Redesigning a minibinder against a t-SNARE coiled-coil homology domain protein

The target is a t-SNARE coiled-coil homology domain-containing protein from Zooshikellaceae, possibly one domain of a longer chain. The binder is a minibinder of 76 residues.

Target: MATIRWSLSRQSQLLQQGAEARILEVSNKLEVLHNDFKTIIQQQGKHLHEIDKQLLNYQTQVAETYMKKHDCQSQFRVVESKIDNISNEAKSYHKDVLSRIDRLAS
Starting design: MSRIERFKRDVKKSGRLDKKAFRFLSKANKQNAKAMEIEPPGSPEQRRLLEKANKNSKRAVRLNDKAAEAVEHIDD

In silico complex, binder last:
Amino acid sequence: MATIRWSLSRQSQLLQQGAEARILEVSNKLEVLHNDFKTIIQQQGKHLHEIDKQLLNYQTQVAETYMKKHDCQSQFRVVESKIDNISNEAKSYHKDVLSRIDRLAS
Amino acid sequence: MSRIERFKRDVKKSGRLDKKAFRFLSKANKQNAKAMEIEPPGSPEQRRLLEKANKNSKRAVRLNDKAAEAVEHIDD
């Protein structure tokens, strides 16, 4: 009786320690993933602010000077391409982060 | 709700905010393109469209800021 009780108590302790180690492992991986995502979001924020500045500079040029229609159309195409690129990168990264989160939850 | 589920929810919210931000930024660019077609430069009509474009660009910036705020912390 005492030997069996001692053995069951030790098994319970080992199971608790294993569960605590797993929780810590997942928590650490989540923290790393969170920091990675914040870094990417900050980079995307920088790119979006650069595009905002480009749009503002263009508005000043349009209001103060005549621009050739061809040059203006070329600038709009370049800016639209930059917006599309950053949007696609954001979609891809959000998809990747969501997939990595799901793997942590499994 | 667990920390993982909360982070997933916050990442989804961030994604929706960014999607809106890019949509408004593209709209602002298209409005600037349209404003170039309005004669003469500096006309009230051109200025109104450029103002709309600027408002949409600033809305995009605010939405992107909100997207970053949505994932600022992963608190219990």

The site is almost entirely helical. One stretch of target helix runs from V26 to V62 and another from C72 to A105, with Y66 in a loop between them. Both offer greasy side chains, such as L30, F37, L48, F76, I83 and I101, interspersed with acids such as D52, E80, D84 and D102. The binder's helix 1 touches both stretches, while its helix 2 lies mainly along the first. The structures are computed, and each change in binding is a prediction model's score for the modelled interface, not a measurement. Each design below alters the template, which is the best design so far.

1. The first design makes two changes, E39H in the loop and L50Y in helix 2. Predicted binding is reduced sharply, so the template stays as it was. In the template, E39 sits lightly against the target's Y66, while L50 rests on Q59 and its backbone hydrogen-bonds to that residue. The model cannot place the altered binder reliably, so its new contacts cannot be read. Tyrosine's extra bulk at position 50 may be part of the trouble, but the two changes are not separated.

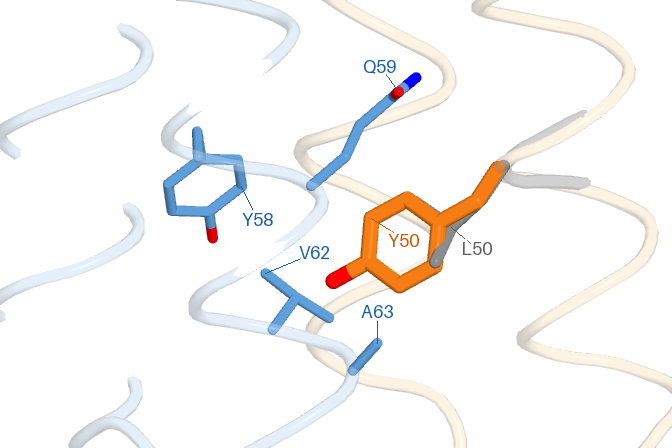
Change L50Y, with the old side chain in gray, the new one in orange and target residues Y58, Q59, V62 and A63 in blue, laid onto the earlier design's pose. The close-ups each come from a single predicted structure, whose polar contacts are dashed; a bond that most other predictions lack is treated as absent in the text.

2. The next design combines F22L and S26R, both in helix 1. The modelled interaction gets stronger, and both changes enter the template. F22 touches the target's L48, I86, S87 and A90; the smaller L22 keeps only I86 and S87. S26 hydrogen-bonds to E80, whereas R26 forms salt bridges with E80 and D84 and also lies against I83. A positive charge facing two acids probably helps, though the pair was tested only together.

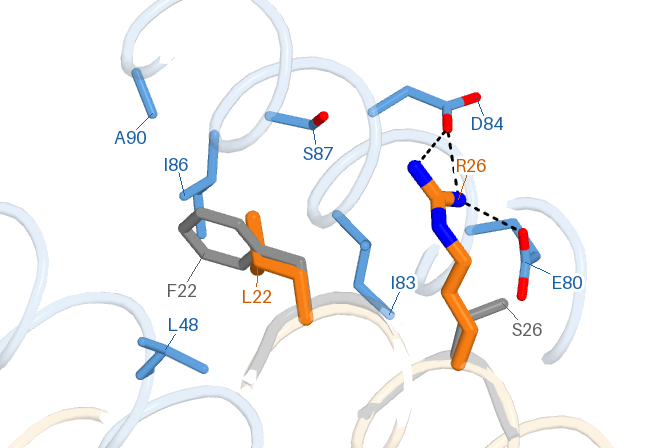
Changes F22L and S26R beside target residues L48, E80, I83, D84, I86, S87 and A90.

3. L50R in helix 2 and I74S in the loop near the binder's end are changed together. The modelled interaction becomes far weaker, and neither change is kept. R50 still touches the target's Q59 but loses the backbone hydrogen bond that L50 had there. I74 rests on L30 and H34, and S74 holds no steady contact. Both changes replace a greasy side chain with a polar one, which may explain the loss without showing which matters more.

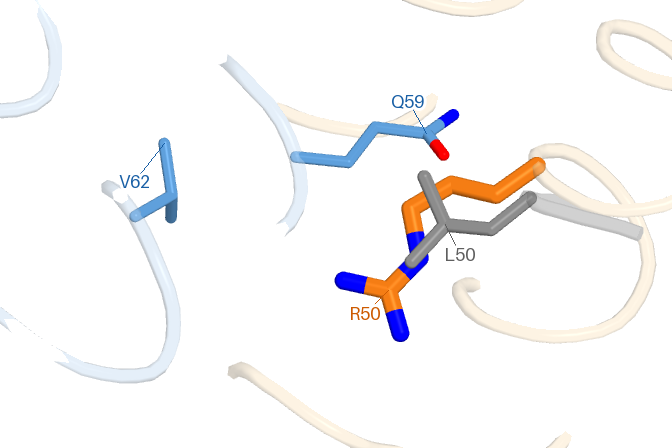
Change L50R beside target residues Q59 and V62.

4. N29L is a single change in the middle of helix 1. Predicted binding is essentially unchanged, and the template keeps N29. That asparagine hydrogen-bonds to the target's E80 and to the backbone of F76, and touches L55, F76 and V79. L29 gives up both hydrogen bonds and L55, keeps F76 and V79, and adds contact with E80 and I83. The likely reading is an even trade of polar bonds for greasy contact.

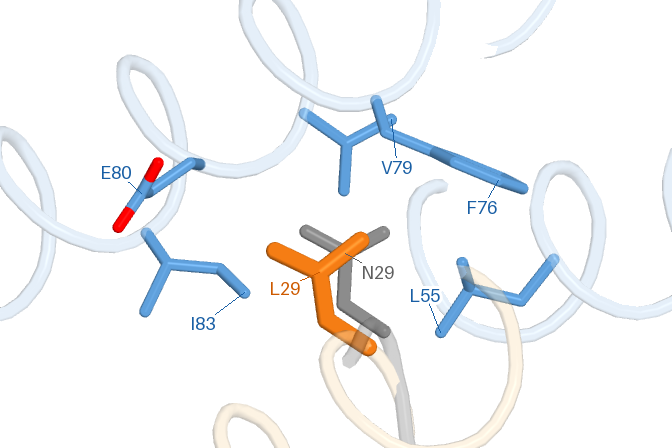
Change N29L beside target residues L55, F76, V79, E80 and I83.

5. Two helix 1 changes follow, I4L and L25Y. Predicted binding falls a long way, and the template is retained. L4 touches the same target residues as I4: L30, L104 and A105. At position 25, leucine reaches L48, I51 and I83; tyrosine keeps only L48, adding a hydrogen bond to its backbone. The larger, more polar ring probably suits this greasy patch poorly. The contacts point to position 25, but do not prove it.

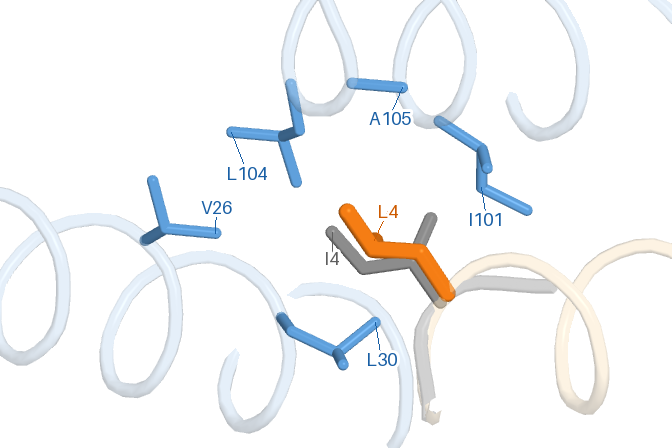
Change I4L beside target residues V26, L30, I101, L104 and A105.

6. In helix 2, V61Y is paired with A68S. The result is a much weaker modelled interaction, so both changes are dropped. Y61 keeps V61's contacts with the target's H49 and D52 and even gains a hydrogen bond to D52, while S68 grazes I41 just as A68 does. These local contacts do not explain so large a loss. Elsewhere, N29 loses its hydrogen bond to E80 and N32 its bond to the backbone of L55, but why is unclear.

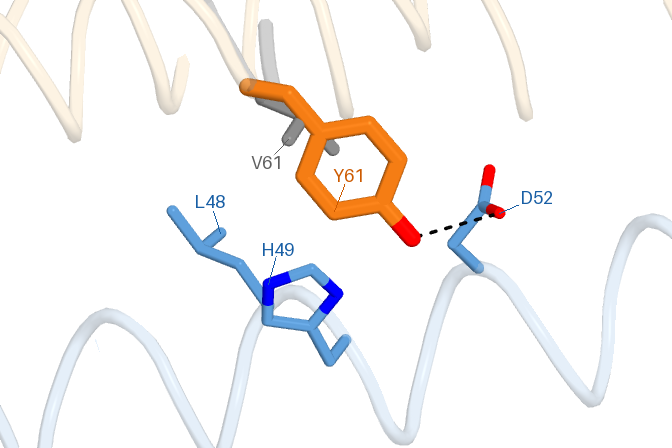
Change V61Y beside target residues L48, H49 and D52.

7. Four changes come together: K8E and S14H in helix 1, V71A in helix 2 and E72M in the loop. Predicted binding stays about level, and the template is not altered. K8 pairs with the target's D102, whereas E8 places a like charge near it. H14 adds contact with I41 and a hydrogen bond to H94. A71 loses F37 and a backbone hydrogen bond to H34 but touches I41; M72 trades its backbone bond to K38 for contacts with K38, I41 and Q42. Gains and losses may cancel.

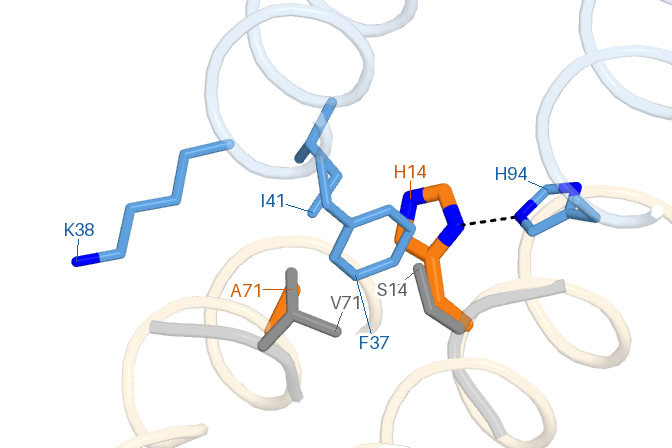
Changes V71A and S14H beside target residues F37, K38, I41 and H94.

8. D18V is a single change in helix 1. It improves predicted binding, and V18 joins the template. D18 lies loosely near the target's I41, Q44 and H94, with no salt bridge. V18 settles against Q44, and elsewhere F7 gains contact with V97 while N64 gains a hydrogen bond to Q44. Removing a charge that has no clear partner is a plausible reason for the gain.

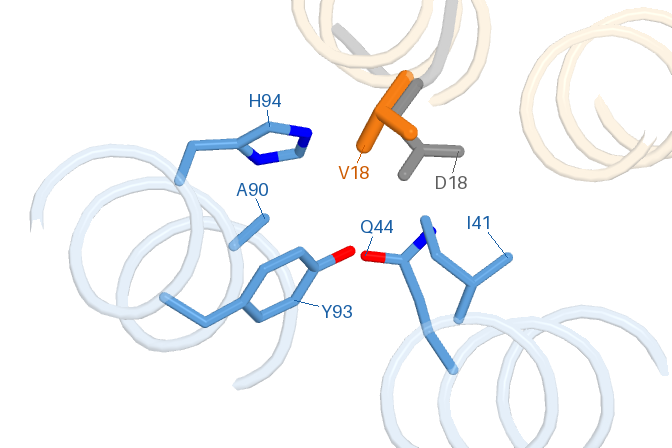
Change D18V beside target residues I41, Q44, A90, Y93 and H94.

9. A33S, also in helix 1, is tested alone. The modelled interaction is neither stronger nor weaker to any meaningful degree, and A33 remains. Both side chains touch the target's F76. They are similarly small, so serine's added hydroxyl probably matters little here.

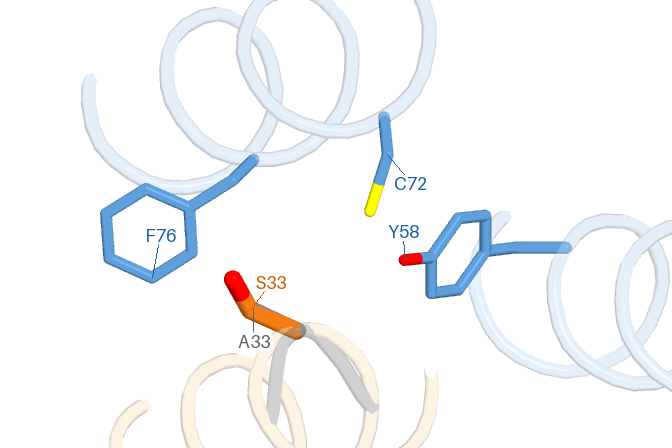
Change A33S beside target residues Y58, C72 and F76.

10. This design carries I4M and F7K in helix 1, with A53K and V71I in helix 2. Predicted binding drops severely, and all four changes are discarded. F7 touches the target's L30, L33, H34, F37, V97 and I101; K7 only grazes I101. M4 loses A105, K53 loses a faint contact with Q59, and I71 loses F37 and the backbone hydrogen bond to H34. The whole pose also shifts. Putting a charged lysine in a greasy pocket is a likely cause, but the changes are not isolated.

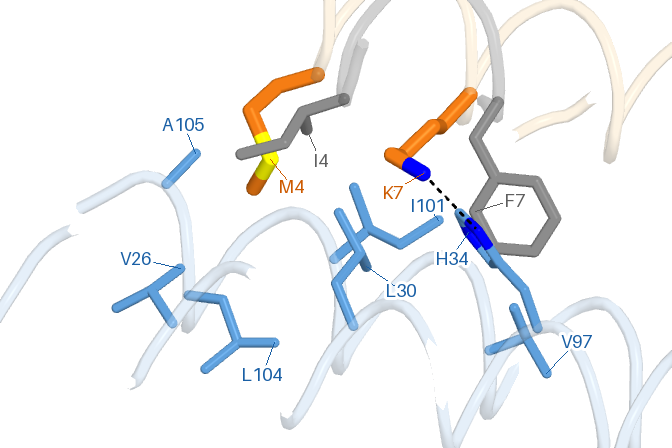
Changes F7K and I4M beside target residues V26, L30, H34, V97, I101, L104 and A105.

11. N29L returns, now with N32Q and M36F in helix 1 and I74L in the loop. The modelled interaction gets stronger, and all four changes enter the template. L29 again exchanges hydrogen bonds for contacts with the target's F76, V79, E80 and I83. Q32 keeps N32's hydrogen bonds to Q59 and the backbone of L55, F36 adds Q59 to V62 and C72, and L74 adds E31 to L30 and H34. Broader greasy contact may explain the gain. N29L alone had made no difference, so the other changes, or the combination, probably matter.

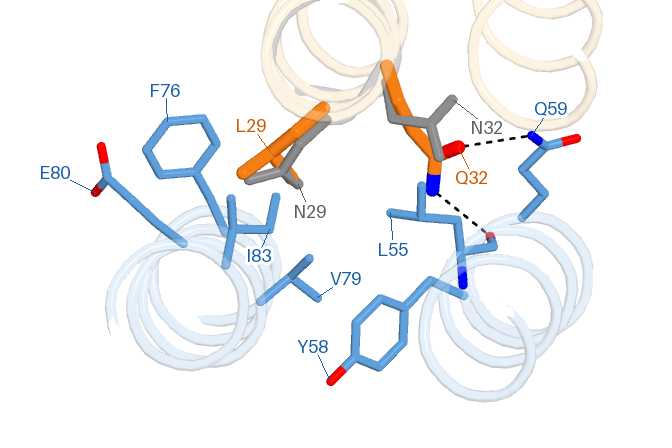
Changes N29L and N32Q beside target residues L55, Y58, Q59, F76, V79, E80 and I83.

12. S14Q, A21V and Q32M in helix 1 are joined by K58G in helix 2. Predicted binding holds steady, and the template stays put. Q14 gains hydrogen bonds to the target's Y93 and H94, and V21 makes firmer contact with L48. M32 gives up Q32's hydrogen bonds but touches L55, Y58 and F76, while G58 loses K58's salt bridge with D52. These effects may offset one another.

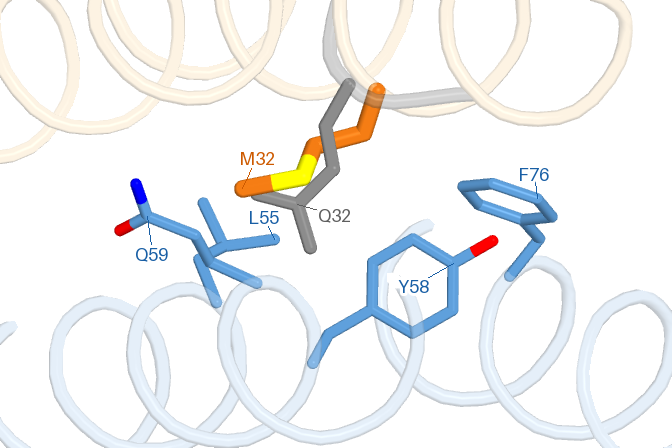
Change Q32M beside target residues L55, Y58, Q59 and F76.

13. F7Y, L25A and R26L in helix 1 are combined with A60R in helix 2. The modelled interaction weakens greatly, and none of the changes is carried forward. Y7 loses the target's L33 but gains a hydrogen bond to H34, and R60 gains a salt bridge with D52. Against that, A25 keeps only a faint touch on I83, losing L48 and I51, and L26 loses the salt bridge with D84. Lost greasy bulk and lost charge pairing probably outweigh the gains, in shares that cannot be assigned.

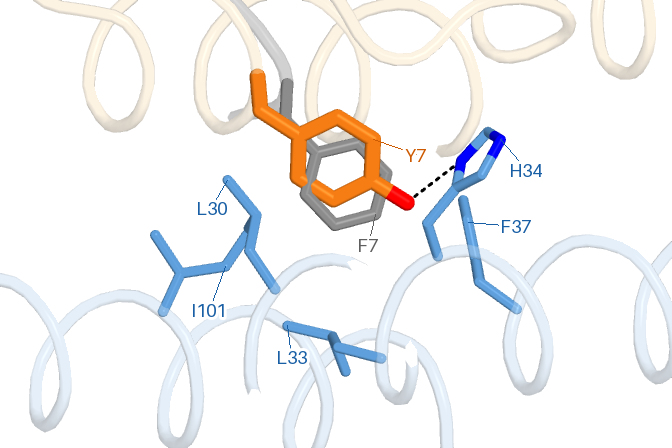
Change F7Y beside target residues L30, L33, H34, F37 and I101.

14. V18N revisits position 18 on its own. Predicted binding is much the same, so V18 is kept. Valine rests against the target's Q44, and asparagine hydrogen-bonds to it instead. Both side chains are small and uncharged, which may be why either is tolerated.

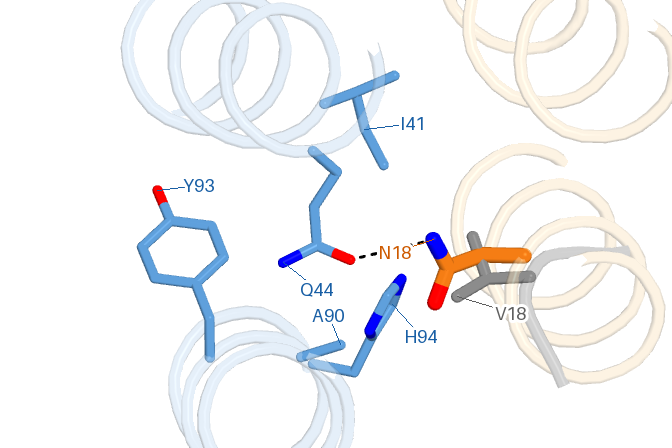
Change V18N beside target residues I41, Q44, A90, Y93 and H94.

15. R26E in helix 1 is paired with A60V in helix 2. Predicted binding is reduced, and the template is unchanged. R26 forms a salt bridge with the target's D84 and touches I83; E26 instead puts a negative charge near E80 and D84. V60 loses only a faint contact with L48. Repulsion between like charges is the likelier cause, although the two changes came together.

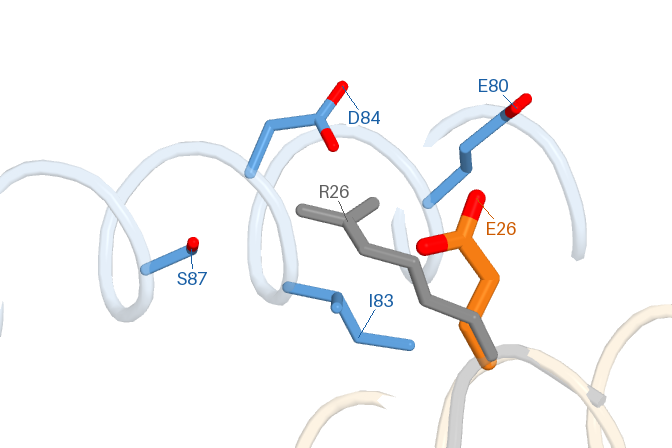
Change R26E beside target residues E80, I83, D84 and S87.

16. K12L is a single change in helix 1. It leaves the modelled interaction about as strong as before, and K12 stays. Lysine only brushes the target's H94 and L98, while leucine sits more firmly on L98. That small greasy gain appears to count for little.

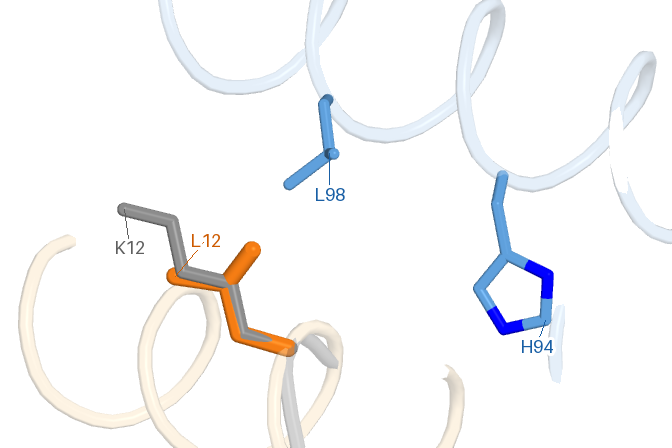
Change K12L beside target residues H94 and L98.

The best design overall is the template set by design 11. It carries F22L, S26R, D18V, N29L, N32Q, M36F and I74L, and its predicted binding is far stronger than that of the starting design.

Final design: MSRIERFKRDVKKSGRLVKKALRFLRKALKQQAKAFEIEPPGSPEQRRLLEKANKNSKRAVRLNDKAAEAVEHLDD

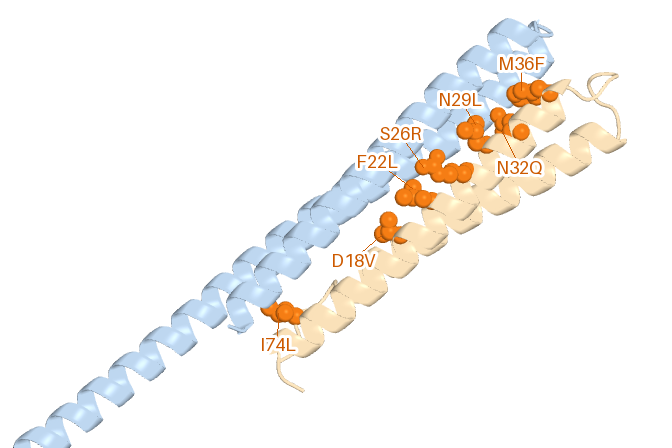
The whole final complex, with the target in pale blue, the binder in pale orange and the side chains that differ from the start as orange spheres.

What this target wants, as far as the predictions show, is a greasy helix 1 with charge placed to match. They favor F7 among L30, L33, H34 and I101, and L25 against L48, I51 and I83; every design that altered either position lost heavily, though always alongside other changes. Position 26 favors a positive charge facing E80 and D84, and a negative one there is best avoided. Position 18 favors a small uncharged side chain over an acid. L29, Q32, F36 and L74 work well as a group, but their separate shares are unknown. In helix 2, the predictions favor keeping L50 by Q59 and V61 by H49 and D52, since the replacements tried came with large losses, again in combinations. Positions 12 and 33 are more forgiving: K12 or L12, and A33 or S33, are predicted to serve about equally well.